Side-chain substitutions in a minibinder against a Legionellales DUF2845 protein

The binder covered a surface of the DUF2845 domain-containing protein from Legionellales that combines short helices, loops and strands, with exposed hydrophobic side chains among polar ones. All structures and effects on binding described here were computed, not measured.

Target sequence: MKSTFLLLLGISFPLVSLADQSVYCPQNHGYINVGMTANQVIAACGQPLSKRTGGQSVTQRIPVKQLIYTNLNTGSVYPTLNPIFNQWSLPSGSTGISLEVDIVNQKVSSVRINGSSTNAMSLCGGTNIQIGDDENSVYSACGNPAMVNNTYINQPIPASANPEVWVYQVDQYQQPMSLTFVNGTLQSIQ

Starting binder, a three-helix design of 63 residues: SFHPSLSKHDQYVIMFSFQFMLKKVEGNKELQKAVIDAFEEVKKTGDKEKFYEKMKEIAKKAQ

This is the structural model for those sequences.
Amino acid sequence: MKSTFLLLLGISFPLVSLADQSVYCPQNHGYINVGMTANQVIAACGQPLSKRTGGQSVTQRIPVKQLIYTNLNTGSVYPTLNPIFNQWSLPSGSTGISLEVDIVNQKVSSVRINGSSTNAMSLCGGTNIQIGDDENSVYSACGNPAMVNNTYINQPIPASANPEVWVYQVDQYQQPMSLTFVNGTLQSIQ
Amino acid sequence: SFHPSLSKHDQYVIMFSFQFMLKKVEGNKELQKAVIDAFEEVKKTGDKEKFYEKMKEIAKKAQ
């Protein structure tokens, strides 16, 4: 069993190089970044206006890539099929059919048809799309989406991770700054 | 109209799959007819598992 595993630990450093820009705290003329400890934040920004703890009330903003596949009733996409579509009404209360596939950490995290979760069995022909599938599997099955939205979702932080939210007033013309800590380490600045 | 056993959600899933497959087999009249026939059948019978199986079969032929 050779020292090969020690070389693989070095690969994790690229995530540190992707850290967000520093945020300035006028109170103590310091800067904060994701990854700082609570003590480092106090040294940079001073004491917060308030601290809040609690599992369900504490969330973390997670990047989500939304792959949107719209229905085919746009006419111009399927001109030879328009007479066929005129024979079939959309279900009552529907203005169209939209498939949304949410990608978190390069994996499918949800599949929805018109906002309702589904087991996307054979939705795109011969390949099932399931939670946990790689993003590339969705492109292979469904092709290019009509739209790609890069956005965020709020995910609750479990109480076992000791979440805390600290609120700072940066200046009178800006909304307060919210810092989310997980296990004593700064995870997000909002 | 759709068979009563199909929920509104089932109808959306079936409609999306039907529309996707019609695009996939565009220009192939034989496969297009197969997709349409399967769609008319599921509307009458409500057998969505059979519909999905037929879509998978047709997709292989279209490759």
């Amino acid at each position: 069993m050779k020292s090969t595993f020690l070389l693989l630990l070095g690969i994790s450093f690229p995530l540190v190089s992707l850290a967000d820009q520093s945020v300035y705290c006028p109170q103590n003329h310091g800067y904060i970044n994701v990854g700082m400890t609570a003590n480092q934040v106090i040294a940079a920004c001073g004491q917060p206006l308030s601290k809040r703890t609690g599992g369900q009330s504490v969330t973390q903003r997670i990047p989500v890539k939304q792959l949107i596949y719209t229905n085919l009733n746009t006419g111009s996409v399927y001109p030879t099929l328009n007479p066929i579509f005129n024979q079939w009404s959309l279900p009552s209360g529907s203005t169209g059919i939209s498939l949304e596939v949410d990608i978190v950490n390069q994996k499918v995290s949800s599949v929805r048809i018109n906002g309702s979760s589904t087991n996307a069995m054979s939705l795109c022909g011969g390949t099932n799309i399931q939670i946990g599938d790689d993003e590339n599997s969705v492109y292979s099955a469904c092709g290019n989406p009509a739209m790609v939205n890069n956005t965020y979702i709020n995910q609750p932080i479990p109480a076992s991770a000791n979440p805390e939210v600290w609120v700072y007033q940066v200046d009178q013309y800006q909304q307060p700054m919210s810092l989310t800590f997980v296990n004593g380490t700064l995870q997000s600045i909002q | 109209s759709f068979h009563p056993s199909l929920s509104k959600h089932d109808q959306y899933v079936i409609m999306f799959s039907f529309q996707f497959m019609l695009k996939k087999v565009e220009g192939n009249k034989e496969l297009q007819k197969a997709v349409i026939d399967a769609f008319e059948e599921v509307k009458k019978t409500g057998d969505k598992e059979k519909f999905y199986e037929k879509m998978k079969e047709i997709a292989k032929k279209a490759q």

Below, residues numbered up to 63 are the binder's, and higher numbers are the target's. Each variant was compared with the reference, the best design at that point.

The first variant combined Y12Q, M15T and K43I. Binder Tyr12 had rested on target Pro91, Ser94, Ile97, Ile113 and Asn114, Met15 on Ile97, and Lys43 on Trp88. The variant ranked level with the starting design and was not kept. Gln12 touched only Ile113, while Thr15 and Ile43 retained their partners, suggesting that the broad tyrosine contact was replaceable.

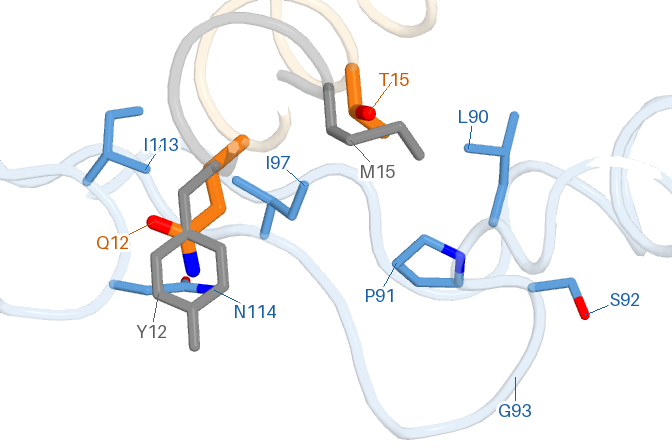
Y12Q and M15T near target Pro91, Ile97 and Ile113, with old side chains gray, new ones orange and target residues blue. Each close-up shows one of several predicted models, with close polar atoms joined by dashes; the description keeps to bonds found in a majority of the models.

K8E, F16L and K23N came next. Lys8 had hydrogen-bonded to the target's Ser92 backbone, Phe16 had sat among Tyr69, Ile97, Leu99, Ile113 and Leu123, and Lys23 had no lasting partner. This set ranked lower. Glu8 lost the bond, Leu16 no longer reached Tyr69 or Leu123, and Asn23 only grazed Leu81. Leucine may have underfilled the hydrophobic pocket, although the lost bond could also have mattered.

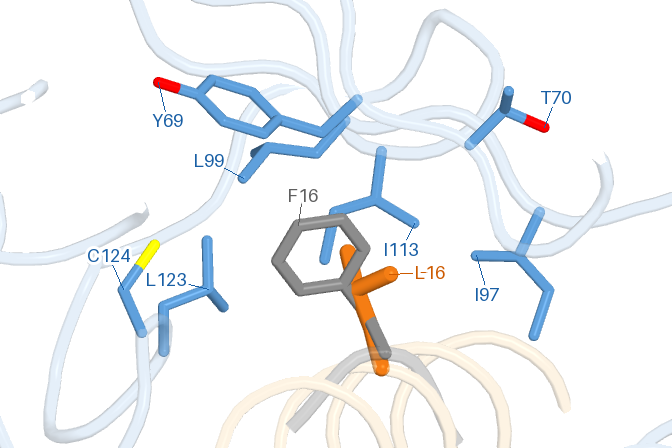
F16L among target Tyr69, Ile97, Leu99, Ile113 and Leu123.

F39L, Y52W and M55R replaced residues that lay against target Trp88, lay against Ser122 and brushed Gly125, respectively. The combination was computed to be strongly unfavorable, and no reliable binding arrangement emerged. Added bulk and charge on the third helix may have crowded the target's Ser122 loop, but there were no contacts to confirm this.

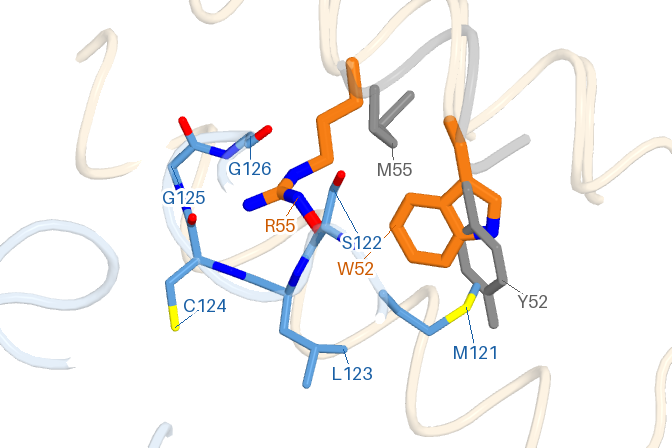
M55R and Y52W beside target Ser122, Gly125 and Gly126.

In the variant with S17M, Q19D and K56L, the outgoing Ser17 had bonded to the target's Ser122 backbone, Gln19 had touched Leu72 and Phe85, and Lys56 had touched Gly126. It ranked much lower and could not be placed with confidence. Methionine may have been too large so close to the target backbone, or aspartate ill suited to nonpolar neighbors.

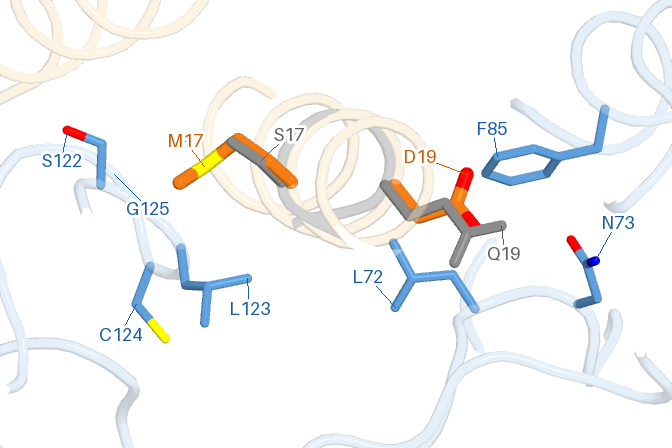
Q19D and S17M, overlaid on the earlier design's pose, near target Leu72, Phe85 and Ser122.

Q11E, F39M and Y52H altered the binder's contacts with target Pro91, Trp88 and Ser122, respectively. Together they ranked higher, and the variant became the reference. Glu11 left Pro91, and Met39 stayed on Trp88. His52 touched Met121 and hydrogen-bonded to Ser122, which also gained a bond from Ser17. The compact, polar imidazole plausibly suited this serine better than tyrosine had.

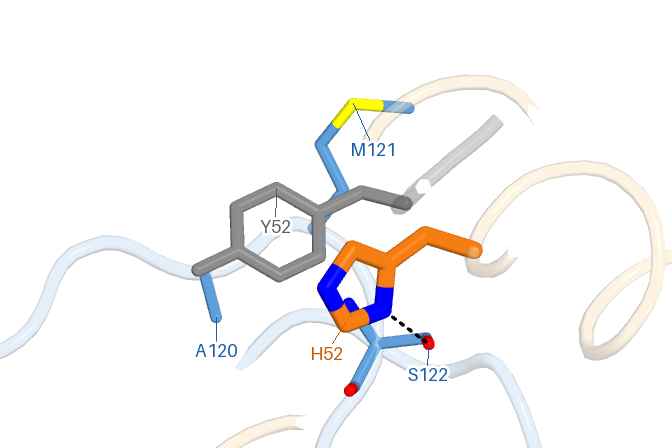
Y52H beside target Ala120, Met121 and Ser122.

S1A changed a terminal residue that skimmed target Gln87, and M21P a first-helix residue lying on Gly125. The pair ranked far below the reference, with no dependable model of the complex. Proline lacks the amide hydrogen needed within a helix and probably distorted the main binding element.

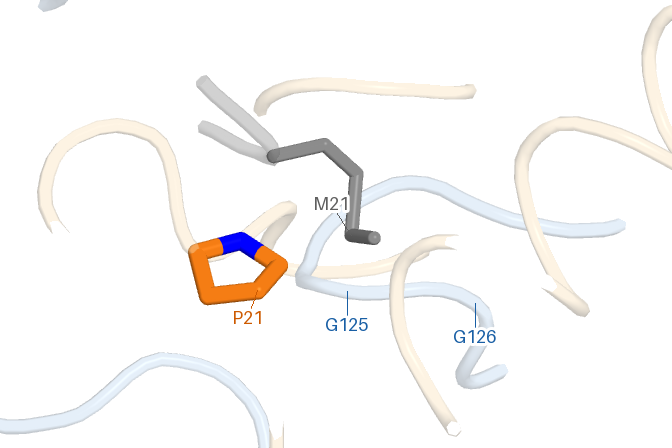
M21P, overlaid on the earlier design's pose, near target Gly125 and Gly126.

E11Q was then paired with Q19Y. Glu11 had no persistent contact, whereas Gln19 bonded to target Asn71 and touched Phe85. The ranking was essentially unchanged, so the reference stood. Gln11 returned to Pro91, and Tyr19 lay against Asn71 and Phe85 while bonding to the Trp88 backbone. Exchanging one hydrogen bond for another may have brought little net gain.

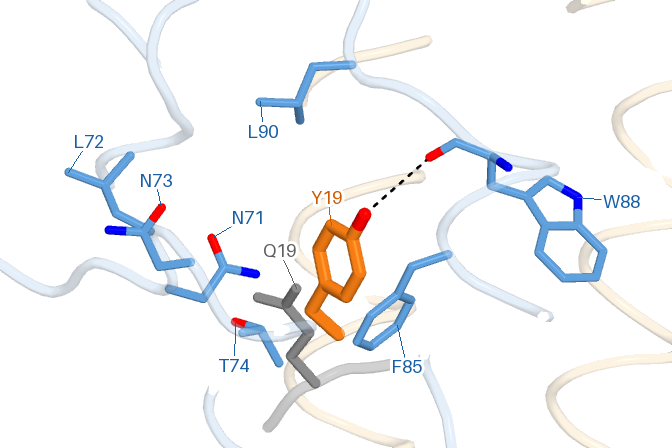
Q19Y among target Asn71, Phe85 and Trp88.

Y12E and K23R both fell in the first helix, where Tyr12 now touched target Pro91 and Asn114 and Lys23 scarcely reached Tyr78. The pair was computed to be favorable and was carried forward. Glu12 contacted Ile97 and hydrogen-bonded to Asn114, while Arg23 lay against Thr74 and Tyr78. A carboxylate can accept a bond from an asparagine amide, and arginine offers a flat face to an aromatic ring, so either substitution could have contributed.

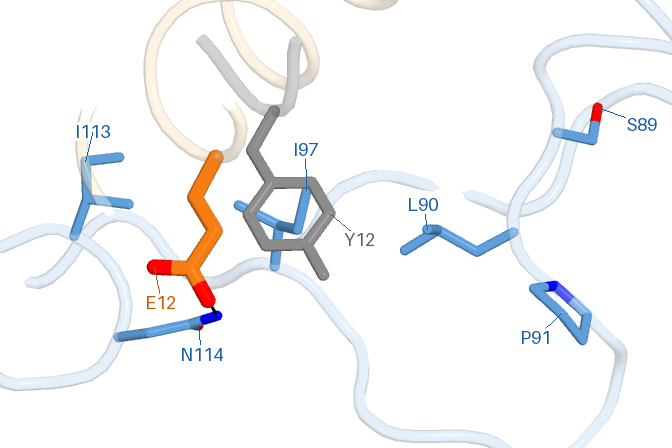
Y12E near target Pro91, Ile97 and Asn114.

The next variant carried M21Q, L22M and H52R. Met21 had rested on target Gly125 and Leu22 on Phe85, and His52 had bonded to Ser122. A steep fall in rank followed. Gln21 remained on Gly125 and Met22 moved to Tyr78, but Arg52 touched only Met121. Ser122 lost its bond to His52, one bond to Ser17 and its contact with Met55, a likely source of the penalty.

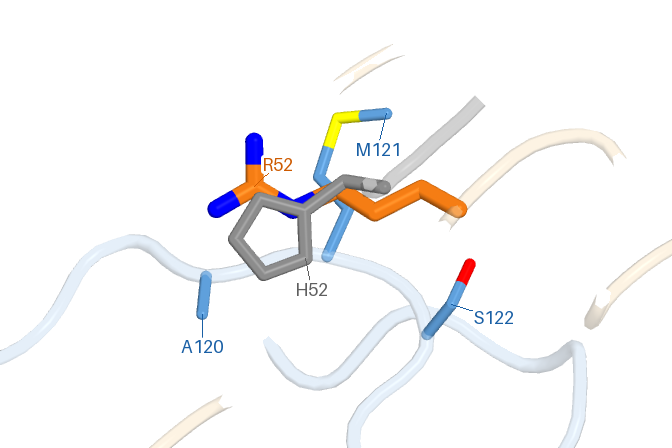
H52R beside target Ala120, Met121 and Ser122.

S17I, Q19N and F20K were introduced together. Ser17 had bonded to target Ser122, Gln19 had only glancing contacts, and Phe20 had covered Cys124, Gly125 and Cys142. This variant ranked much lower, and the binder shifted. Ile17 pressed on Ser122 and Leu123, Asn19 grazed Thr74, and Lys20 bonded to the Cys142 backbone, while His9 and Glu12 lost their bonds to Ser117 and Asn114. A branched residue in a tight space, or a charge on a nonpolar patch, may have displaced the helix.

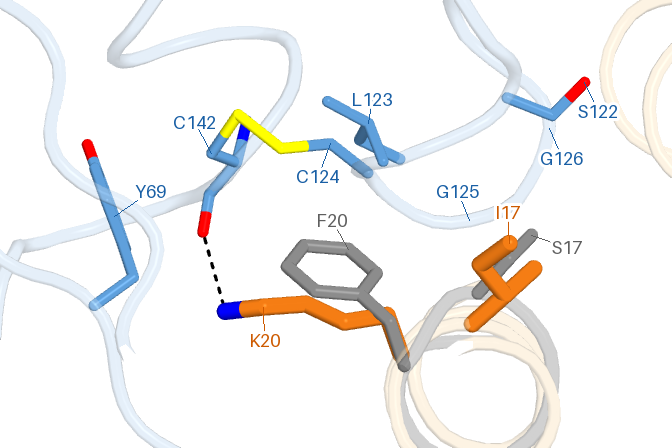
F20K and S17I near target Ser122, Leu123, Cys124 and Cys142.

The same positions, with the same starting contacts, then received S17A, Q19Y and F20M. This combination ranked higher and became the reference. Ala17 and Met20 touched the target only lightly. Tyr19 lay against Asn71, Thr74 and Phe85 and bonded to the Pro91 backbone, while Phe16 and Arg23 both reached Thr70. Because Q19Y had been part of a neutral variant earlier, the smaller or more flexible residues at 17 and 20 may have helped by letting the helix settle.

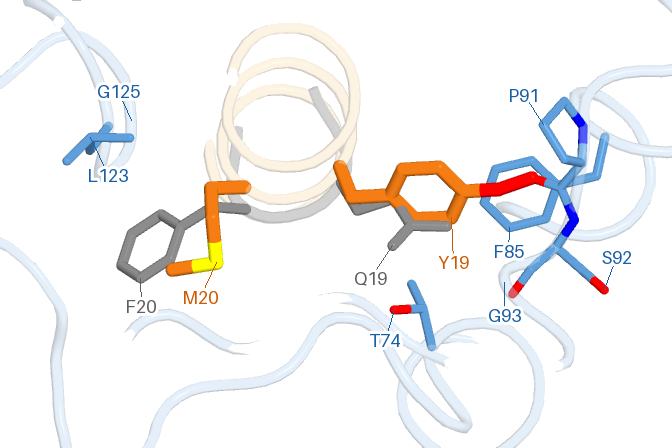
Q19Y and F20M near target Thr74, Phe85, Pro91 and Leu123.

H9T, E12M and A17T followed. His9 had touched target Ser116 and bonded to the Ser117 backbone, Glu12 had bonded to Asn114, and Ala17 had sat lightly by Ser122 and Leu123. The set was computed to be markedly unfavorable. Thr9 and Met12 made neither bond, Thr17 pressed on Ser122, and Tyr19 and Arg23 lost bonds to Pro91 and Thr74. Both the missing polar anchors and the added bulk at 17 were plausible causes.

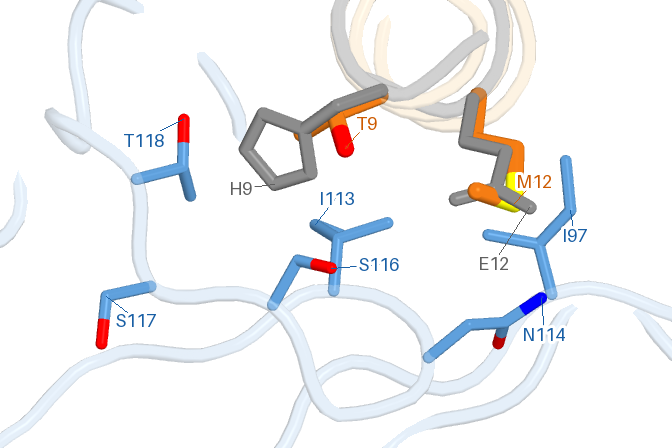
E12M and H9T near target Ile113, Asn114, Ser116 and Ser117.

Y19A, E26Y and K43M replaced the tyrosine bonded to target Pro91, a loop glutamate that touched Tyr78 and bonded to Thr80, and a lysine with no regular partner. The variant ranked about the same and was set aside. Ala19 still touched Asn71 and Thr74, Tyr26 formed a backbone bond with Tyr78, and Met43 reached Trp88. Either Tyr19 contributed little or these new contacts offset its removal.

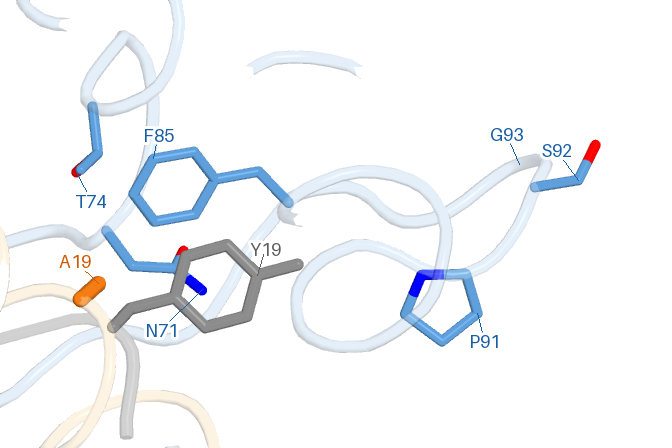
Y19A near target Asn71, Thr74, Phe85 and Pro91.

F16P, Y19W and K24R changed the phenylalanine in the hydrophobic pocket, the tyrosine against target Phe85 and a lysine on Gly125. The result ranked far lower and yielded no trustworthy complex. Proline was the likeliest cause, since it would both vacate the pocket and disrupt the helix, though it was not tested alone.

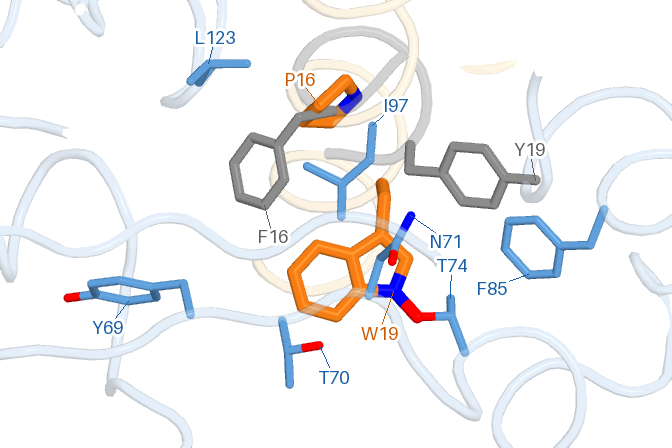
Y19W and F16P near target Tyr69, Phe85, Ile97 and Leu123.

Y19N, M55I and A59V replaced residues that touched the target's Phe85 region, Ser122 and Gly126, respectively. They were computed to be highly unfavorable. Asn19 kept Asn71 and Phe85 but not the Pro91 bond, Ile55 moved to Gly125, Val59 made no stable contact, and Arg23 lost its bonds to Thr70 and Thr74. Since alanine had been tolerated at 19, lost size alone seemed an insufficient explanation. Asparagine and β-branched residues are weaker helix formers, which may have contributed.

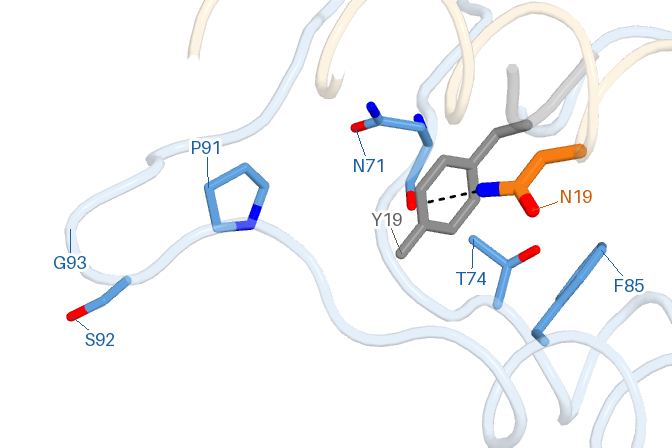
Y19N near target Asn71, Thr74, Phe85 and Pro91.

The best design overall carried Q11E, Y12E, S17A, Q19Y, F20M, K23R, F39M and Y52H. It ranked far higher than the starting binder, and its interface was predicted with confidence.

Final binder: SFHPSLSKHDEEVIMFAFYMMLRKVEGNKELQKAVIDAMEEVKKTGDKEKFHEKMKEIAKKAQ

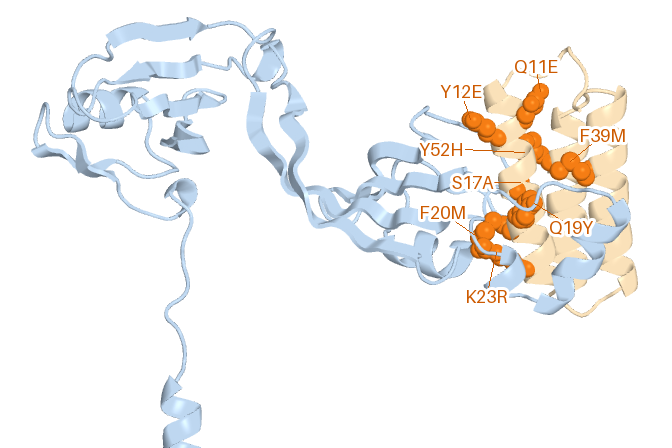
The whole final complex, with the target pale blue, the binder pale orange and side chains that differ from the start as orange spheres.

Because substitutions were always tested in groups, individual preferences remained inferences. The predictions favored an intact first helix with a large aromatic residue, Phe16, in the pocket formed by target Tyr69, Ile97, Leu99, Ile113 and Leu123. Around it they favored polar partners: His9 for the Ser117 backbone, Glu12 for Asn114, Arg23 for Thr70, Thr74 and Tyr78, and His52 for Ser122. Position 17 fared best when small and position 20 when nonpolar, and Ile36 supplied hydrophobic cover for target Ile84 and Trp88. Position 19 accepted tyrosine, glutamine or alanine.

The predictions argued against proline in the first helix, residues larger than serine at 17, lysine at 20, aspartate or asparagine at 19, tryptophan or arginine at 52, and β-branched residues at 55 and 59, all of which appeared only in variants that ranked much lower.